# Side-chain replacements in an antibody Fv modelled against UPF0102 protein A2Y75_05865

A glutamate near the C-terminus of UPF0102 protein A2Y75_05865, from Actinomycetota, meets both chains of the starting antibody Fv. The surrounding site comprises a helix, a short strand and neighbouring loops. All structures here are computer models, and all effects on binding are predicted from them rather than measured.

Target sequence: MRNMGLRQIGIAGEDKACRFLRWHGYHILERNYRSPFGELDIIASRGKWLVFCEVKARSSGERDMALAAVDGTRQQRMARAASHYLSAKGNNEKDCRFDVIALLKDGAKWRIEHVKDAFEVSQS

Starting Fv: VH: QVQLVQSGAEVKKPGASVKVSCKAFGYSLIGYRIHWVRQAPGQGLEWVGWIRFDNGNTNYAQKFQGRVTMTRDTSISTAYMELSRLRSDDTAVYYCARAKSLSSAGDIWGQGTMVTVSS VL: DIQMTQSPSSVSASVGDRVTIACRASESVLIFLNWYQQRPGKAPQLLIYAASKLKSGVPSRFSGSGSGTDFTLTINSLQPEDFATYYCQQLFSRHRTFGGGTKLEIK

Backbone model:
């Protein structure tokens, strides 16, 4: 499951994001969900919400603090994966949204921002 | 039981503005978008835009950019749509509808507000 | 904006018939498509979301199918209350466009 070395901070950030979501009452349904045309970092539920999450994790050496933004290409890939996930499931009356969990690793601690309903897919 | 109740019918002259309200009864609109959809007499549905109730962010159909303003007052669970520089072809029933993000349903609709623009 | 084209614009049918209504998007909307029913003088009501999923309380005689650009609403064994106008709407892009509507009339 893990990519060696190149994504160590990303993997640790995803683990932290899952713990954060569970602590806030979310049930983790999928991690690293892959489809033929896109992927999702986390799929989670809480109440009537079905949430497709992008995890953005950076180390303390990185300077881009605008972590919540998701570019149009990534938005499209997430929408394709969400479509694939929804097509594979039976009837589900949960309302869907895209969230971003932005994490900055600063030494031994993480700064976490959960941006709910972070974007709508842009028309290309 | 959730209800969306809209303000009453309006008659306006060309060039004027109209502001339609949409008040929720039954529970909070936080976490929802309020969509505005209009229907000219004998015509189909036309999406005007939405407002995200919790933060006030808006998204307008290109046709209405520059003429529509959507606002809300969270303290009274009310959304507003204001349309300016009215023309006769703005005559329509204007609906509000509650919806969530992607696959969310406009599952609660207001009763509609007739706006008539005539000289 | 993504253009949504419905066909036919109207259809005449009898109680008990099966009716199929088509909706075509000018570009892929994946599965992010809703179907609405509007009875005369009433606000629209959601029937189908995510192309194929029935809204709670909608009779099982309604079904939706399709993905990408081509979508279908099917009504099996029409009932008197089903004579209404039907609209598709795409929710893939932020500018949520409707189809032109299909009026279902009693024969």
């Amino acid at each position: 499951m893990r990519n060696m070395g190149l994504r160590q901070i990303g993997i640790a950030g995803e683990d932290k994001a899952c713990r954060f979501l569970r602590w806030h009452g979310y049930h983790i349904l999928e991690r690293n969900y892959r489809s033929p045309f896109g992927e999702l970092d986390i799929i989670a539920s809480r109440g009537k919400w079905l949430v497709f999450c992008e995890v953005k994790a950076r180390s303390s050496g990185e300077r881009d603090m605008a972590l919540a933004a998701v570019d149009g290409t990534r938005q499209q890939r997430m929408a394709r994966a969400a479509s694939h996930y929804l097509s594979a499931k039976g009837n589900n009356e949960k309302d869907c949204r895209f969230d971003v969990i932005a994490l900055l690793k600063d030494g031994a601690k993480w700064r976490i921002e959960h941006v709910k309903d972070a974007f709508e897919v842009s028309q290309s | 039981q959730v209800q969306l109740v809209q303000s009453g019918a309006e008659v306006k002259k060309p060039g004027a503005s109209v502001k339609v309200s949409c008040k929720a009864f039954g529970y909070s609109l936080i976490g929802y978008r309020i969509h505005w959809v209009r229907q000219a007499p004998g015509q189909g549905l036309e999406w005007v835009g939405w407002i995200r109730f919790d933060n006030g962010n808006t998204n307008y159909a290109q046709k209405f950019q520059g003429r529509v303003t959507m606002t809300r007052d969270t303290s009274i669970s009310t959304a507003y749509m204001e349309l300016s520089r009215l023309r006769s072809d703005d005559t329509a029933v204007y609906y509000c509808a509650r919806a969530k993000s992607l696959s969310s349903a406009g599952d609660i609709w207001g009763q509609g507000t007739m706006v008539t623009v005539s000289s | 904006d993504i253009q949504m084209t419905q066909s036919p614009s109207s259809v005449s049918a009898s109680v008990g018939d099966r009716v199929t209504i088509a909706c075509r998007a000018s570009e892929s909307v994946l599965i992010f498509l809703n179907w609405y029913q509007q009875r005369p003088g009433k606000a629209p009501q959601l029937l189908i979301y995510a192309a194929s999923k029935l809204k709670s309380g909608v009779p099982s005689r309604f079904s939706g199918s399709g993905s990408g650009t081509d979508f279908t609403l099917t009504i099996n064994s029409l009932q008197p209350e089903d004579f209404a106008t039907y609209y598709c709407q795409q929710l893939f892009s932020r500018h949520r466009t409707f189809g032109g509507g299909t009026k279902l009339e009693i024969k």

Numbering is sequential along each chain. Binder residues are marked heavy or light, and unmarked residues belong to the target. Each mutant is compared with the parent sequence, meaning the best design up to that point.

## Heavy Arg33Tyr/Ser101Arg/Ser103Ile

Heavy Arg33 in CDR-H1 forms salt bridges with Asp117 and Glu120. In CDR-H3, heavy Ser101 rests against Arg97, while heavy Ser103 grazes Lys94, Asp95 and Cys96. Were the binder to take on these replacements, the predicted result would be a large loss of binding.

The mutant has no reliable modelled placement. An arginine beside Arg97 could be repelled, but the effects of the individual replacements cannot be separated.

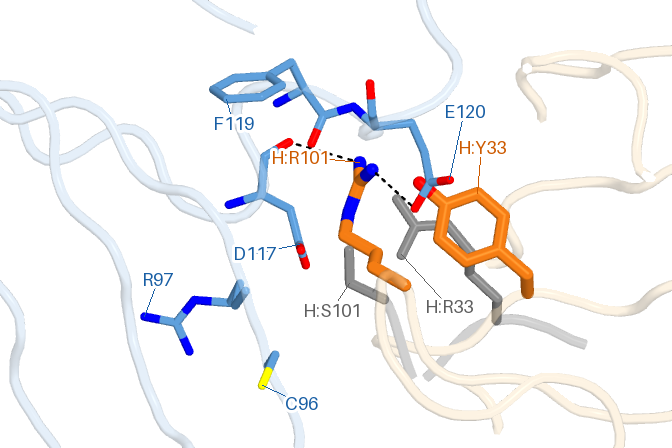
Heavy Ser101Arg and Arg33Tyr near Arg97, Asp117 and Glu120, with old side chains gray, new ones orange and target residues blue. Dashes in these pictures mark polar contacts in a single prediction; the text goes by what most predictions agree on, which may be fewer bonds.

## Light Ile31Leu

Light Ile31 in CDR-L1 lies against Ser83 and Leu86 of the target helix. In a word, the prediction for Ile31Leu is worse, and by a wide margin.

No dependable complex emerges. Leucine keeps the size and hydrophobicity of isoleucine but branches farther from the backbone, which suggests that this position is sensitive to shape.

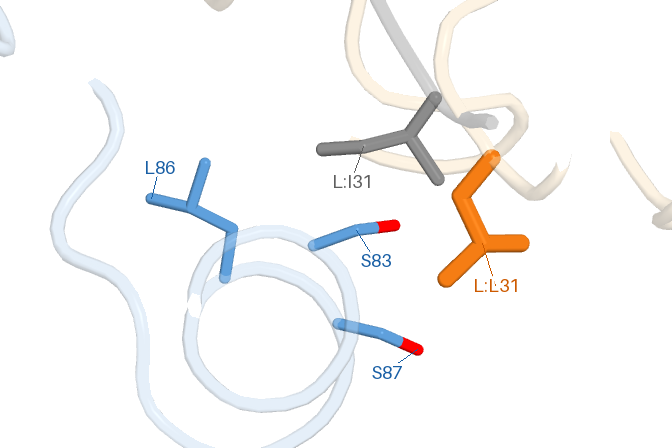
Light Ile31Leu beside Ser83, Leu86 and Ser87.

## Light Ile31Thr/Lys53Gln/Phe92Leu

Light Ile31 contacts the helix, light Lys53 in CDR-L2 hydrogen-bonds to the Gly90 backbone, and light Phe92 in CDR-L3 touches Gln76 and Val121. The Ile31Thr/Lys53Gln/Phe92Leu mutant is expected to bind far less strongly.

Its position on the target is uncertain. Threonine retains branching at the beta carbon but adds polarity, glutamine removes a charge, and leucine removes a ring. Any of these could contribute.

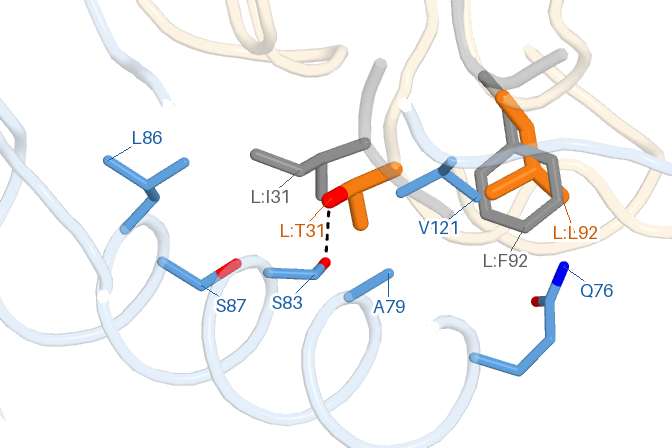
Light Phe92Leu and Ile31Thr with Gln76, Ser83, Leu86 and Val121.

## Heavy Lys100Arg and light Phe92Tyr

Heavy Lys100 in CDR-H3 makes a salt bridge with Asp95, and light Phe92 sits against Gln76 and Val121. Were the binder to adopt both replacements, the result would be an improvement in predicted binding. This mutant becomes the parent sequence.

Heavy Arg100 preserves the salt bridge, and light Tyr92 keeps Val121 but leaves Gln76. Light Ile2 loses its contact with Gln123, and light Ser56 loses a hydrogen bond to Glu93. Arginine's broad charged group may suit Asp95, but the contacts do not explain the gain.

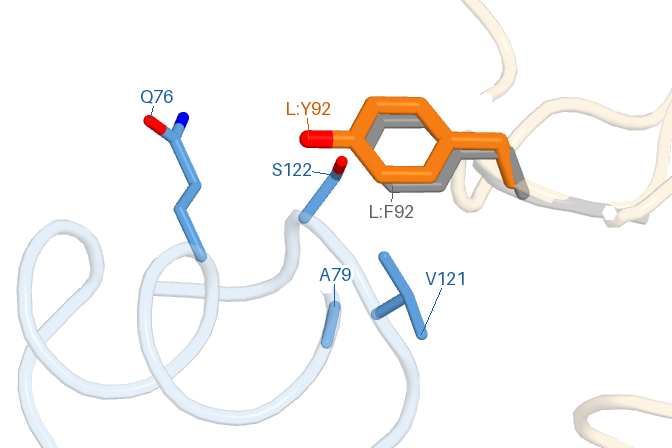
Light Phe92Tyr among Gln76, Ala79, Val121 and Ser122.

## Heavy Leu102Thr/Ser103Asp

Heavy Leu102 in CDR-H3 nestles among Phe52, Cys96, Phe98 and Val121, while heavy Ser103 skims Lys94, Asp95 and Cys96. Put briefly, Leu102Thr/Ser103Asp is predicted to be much worse.

The modelled arrangement is unreliable. Threonine would plausibly cover the hydrophobic patch less well, and aspartate would bring negative charge close to Asp95, though neither is tested alone.

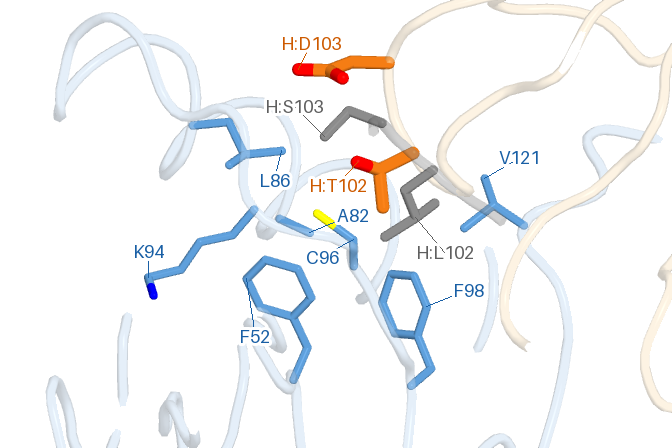
Heavy Leu102Thr/Ser103Asp with Phe52, Lys94, Cys96, Phe98 and Val121.

## Heavy Arg33Met/Ser101Glu

Heavy Arg33 pairs with Asp117 and Glu120, and heavy Ser101 now hydrogen-bonds to the Cys96 backbone. By prediction, the Arg33Met/Ser101Glu mutant binds much less strongly.

No convincing binding geometry is found. Methionine cannot form salt bridges, and glutamate may be too long to take serine's place against the strand. The loss cannot be assigned to either replacement.

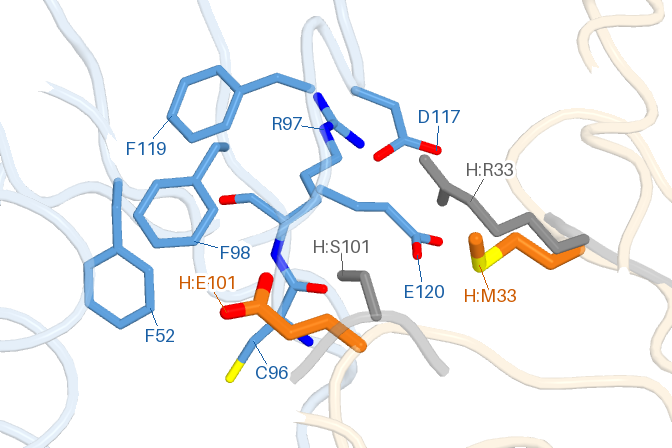
Heavy Arg33Met/Ser101Glu laid onto the parent's pose, near Cys96, Arg97, Asp117 and Glu120.

## Light Phe32Leu/Arg96Lys

Light Phe32 in CDR-L1 covers Ala79 and Ser83, and light Arg96 in CDR-L3 forms a salt bridge with Glu120. With Phe32Leu/Arg96Lys, the binder would suffer a large loss of computed binding.

The new contacts cannot be read with confidence. Hydrophobicity and charge are both conserved, so the flat ring, the geometry of arginine's charged group, or both may matter.

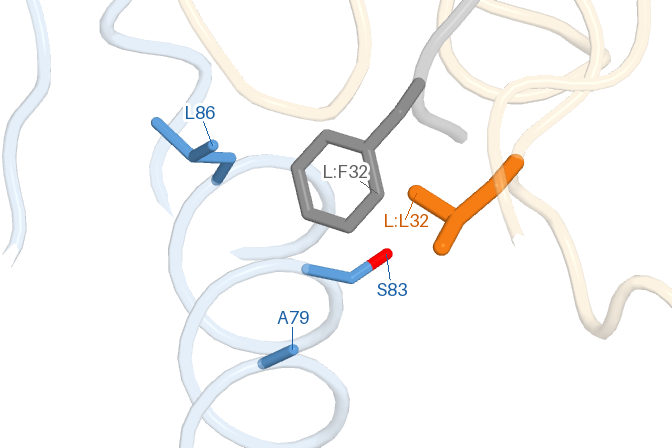
Light Phe32Leu beside Ala79, Ser83 and Leu86.

## Light Leu91Ile/Ser93Val

Within CDR-L3, light Leu91 has no persistent target contact, and light Ser93 only brushes Val121 and Ser122. The one-word prediction for Leu91Ile/Ser93Val is better, and both replacements enter the parent sequence.

Light Val93 lies against Val121 and Gln123, while light Ile91 still lacks a steady partner on the target. Light Phe32 additionally reaches Leu86, and light Tyr92 reaches Ala79. The benefit could come from valine's added nonpolar surface or from isoleucine adjusting the loop indirectly.

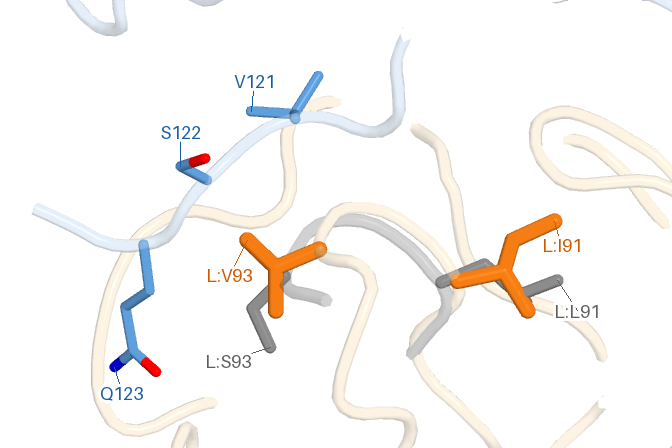
Light Leu91Ile/Ser93Val with Val121, Ser122 and Gln123.

## Heavy Arg33Val/Ala105Gly and light Ile31Val

Heavy Arg33 bridges to Asp117 and Glu120, heavy Ala105 in CDR-H3 scarcely meets Asp95, and light Ile31 rests on Ser83 and Leu86. The combined mutant is predicted to bind more strongly and is carried forward.

The Fv shifts on the target. Light Val31 keeps the helix contacts and adds a hydrogen bond from its backbone to Ser83. Heavy Val33 only grazes Asp117, and heavy Gly105 makes no lasting contact. Heavy Leu102 leaves Cys96 and Phe98 for Asp117, to which its backbone hydrogen-bonds. Heavy Ser101 gains Trp49, and light Phe32 loses Leu86.

The heavy Arg33 salt bridges are thus dispensable in this combination. Smaller side chains may let the Fv settle differently, with light Val31 preserving the nonpolar, beta-branched character of isoleucine.

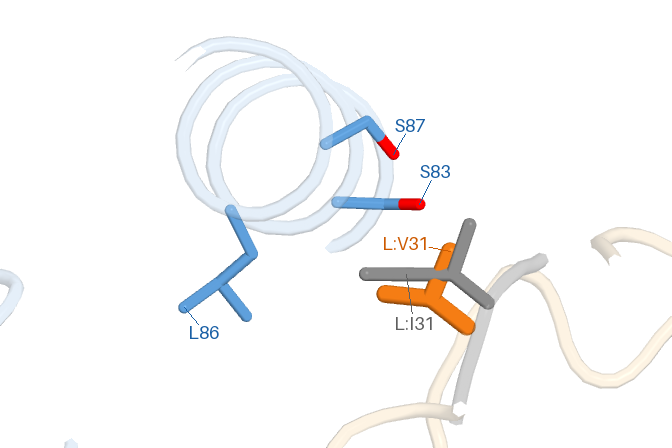
Light Ile31Val beside Ser83, Leu86 and Ser87.

## Heavy Ser104Arg and light Arg94Gln

Heavy Ser104 in CDR-H3 makes marginal contact with Asp95, and light Arg94 in CDR-L3 lies along Gln123. Were both replacements made, the expected result would be a severe loss of binding.

The mutant finds no well-defined placement. A nearby aspartate does not ensure that adding arginine helps: its bulk may crowd CDR-H3. Alternatively, glutamine may remove useful positive charge near the target's C-terminal loop.

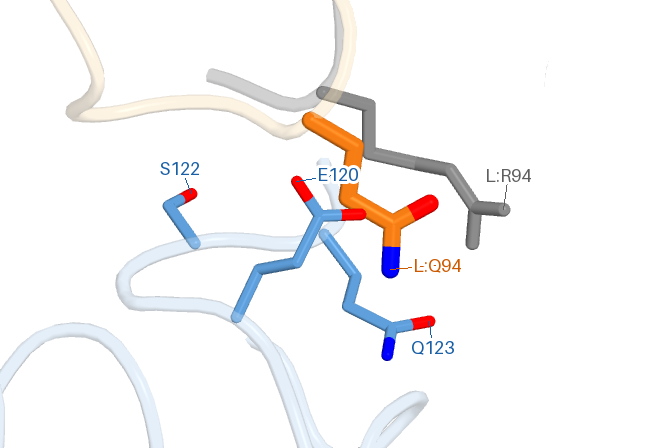
Light Arg94Gln superimposed on the parent's pose, with Glu120, Ser122 and Gln123.

## Light Val93Ser

In the shifted complex, light Val93 only skims Ser122 and Ser124. Summed up in a word, the return to serine is predicted to be better, and the parent sequence takes it on.

Light Ser93 makes only glancing contact with Ser122, so the contacts offer little explanation. With valine no longer packed against the target, a small polar residue may be more comfortable here. The earlier gain may have come from light Leu91Ile, or valine may have suited only the earlier pose.

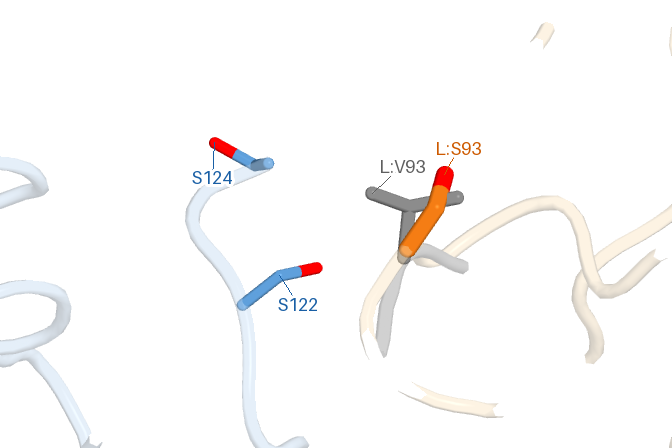
Light Val93Ser near Ser122 and Ser124.

## Heavy Ser101Asp and light Leu30Tyr

Heavy Ser101 touches Trp49 and hydrogen-bonds to the Cys96 backbone, while light Leu30 in CDR-L1 spans Ala79, Arg80 and Ser83. This mutant is computed to bind far less strongly.

No trustworthy interface results. Aspartate lacks serine's hydrogen-donating hydroxyl, and tyrosine may be too bulky against the helix. Either could account for the loss.

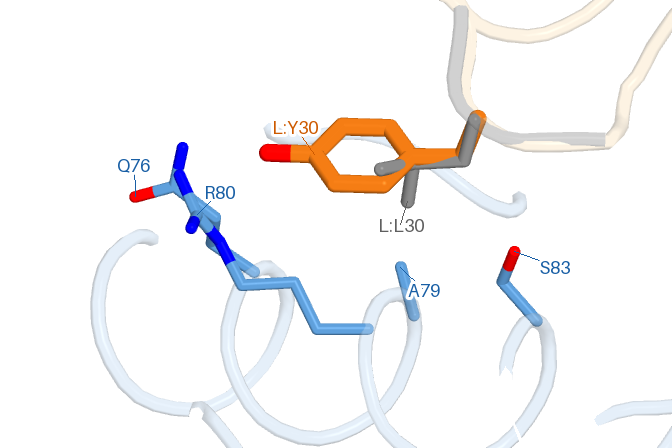
Light Leu30Tyr overlaid on the parent's pose, beside Gln76, Ala79, Arg80 and Ser83.

## Light Phe32Trp/Tyr92Phe

Light Phe32 contacts Ala79, Ser83 and Val121. Light Tyr92 lies against Val121 and Ser122 and shares a backbone-to-backbone hydrogen bond with the latter. Were the binder to take on Phe32Trp/Tyr92Phe, predicted binding would fall, so the parent sequence stands.

Light Trp32 adds Ala82, Leu86 and Phe98 and hydrogen-bonds to the Ala79 backbone. However, light Phe92 retains only Val121, heavy Ser103 loses Phe98, and light Leu30 loses Ala79. The larger ring may gain its contacts at its neighbours' expense, although the lost Ser122 interaction could also be responsible.

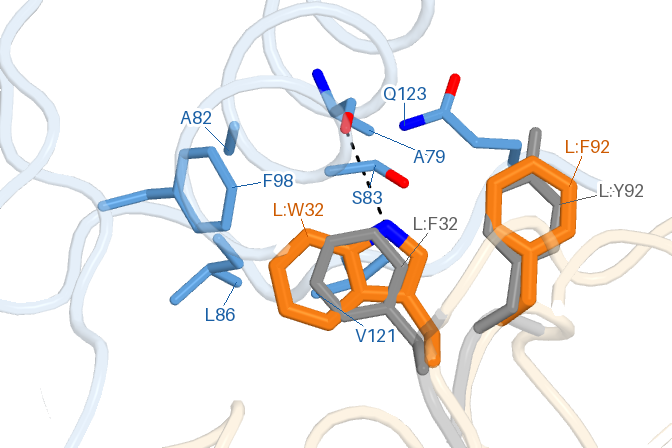
Light Phe32Trp/Tyr92Phe with Ala79, Ala82, Ser83, Leu86, Phe98 and Val121.

## Light Arg94Leu/Arg96Tyr

Light Arg94 and light Arg96 both form salt bridges with Glu120, and the former also lies along Gln123 and Ser124. In short, the prediction for Arg94Leu/Arg96Tyr is far worse.

The complex cannot be modelled with confidence. Removing both positive charges probably leaves Glu120 poorly compensated at the interface.

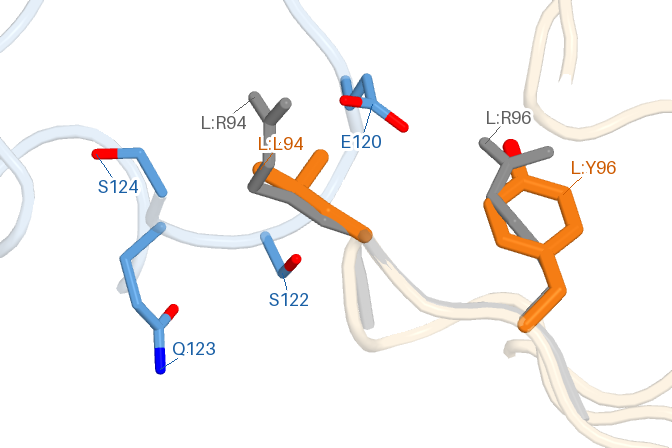
Light Arg94Leu/Arg96Tyr laid onto the parent's pose, with Glu120, Ser122, Gln123 and Ser124.

## Heavy Arg33Val/Lys100Arg/Ala105Gly and light Ile31Val/Leu91Ile/Phe92Tyr

The best design of the series carries these replacements, and its predicted binding is far better than that of the starting Fv. Its interface is modelled with confidence.

Final Fv: VH: QVQLVQSGAEVKKPGASVKVSCKAFGYSLIGYVIHWVRQAPGQGLEWVGWIRFDNGNTNYAQKFQGRVTMTRDTSISTAYMELSRLRSDDTAVYYCARARSLSSGGDIWGQGTMVTVSS VL: DIQMTQSPSSVSASVGDRVTIACRASESVLVFLNWYQQRPGKAPQLLIYAASKLKSGVPSRFSGSGSGTDFTLTINSLQPEDFATYYCQQIYSRHRTFGGGTKLEIK

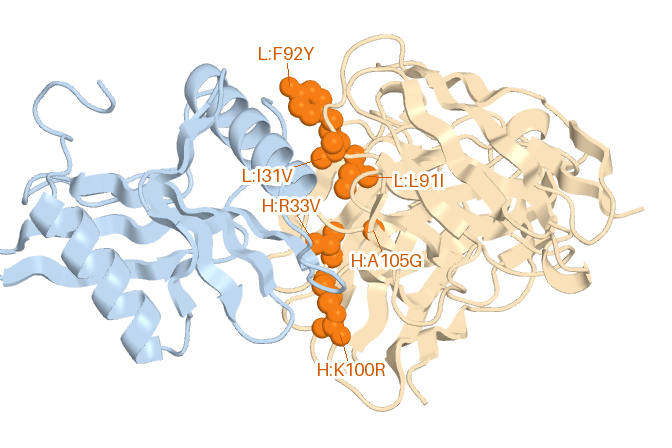
The whole final complex, with the target pale blue, the binder pale orange and side chains that differ from the start as orange spheres.

## What the target wants from a binder

The predictions favor arginines facing the target's acidic residues: light Arg94 and Arg96 at Glu120, heavy Arg52 at Asp117, and heavy Arg100 at Asp95. Heavy Trp50 also hydrogen-bonds to Glu120. Heavy position 33 need not be charged, since valine serves in the final combination.

Along the helix, they favor closely fitted nonpolar side chains: light Leu30, a beta-branched residue such as light Val31, and light Phe32. Light Tyr92 holds Val121 and Ser122, while light Tyr49 and Lys53 hydrogen-bond to the target backbone at and beyond the helix end. In CDR-H3, the preferred pattern is hydrophobic heavy Leu102, against Asp117, Phe119 and Glu120, flanked by small serines.

The clearest single replacement to avoid is leucine at light position 31. Bulky or charged residues at heavy positions 101, 103 and 104, resized side chains at light positions 30 and 32, and loss of the CDR-L3 arginines also accompany weaker predicted binding, although that evidence comes only from combined replacements.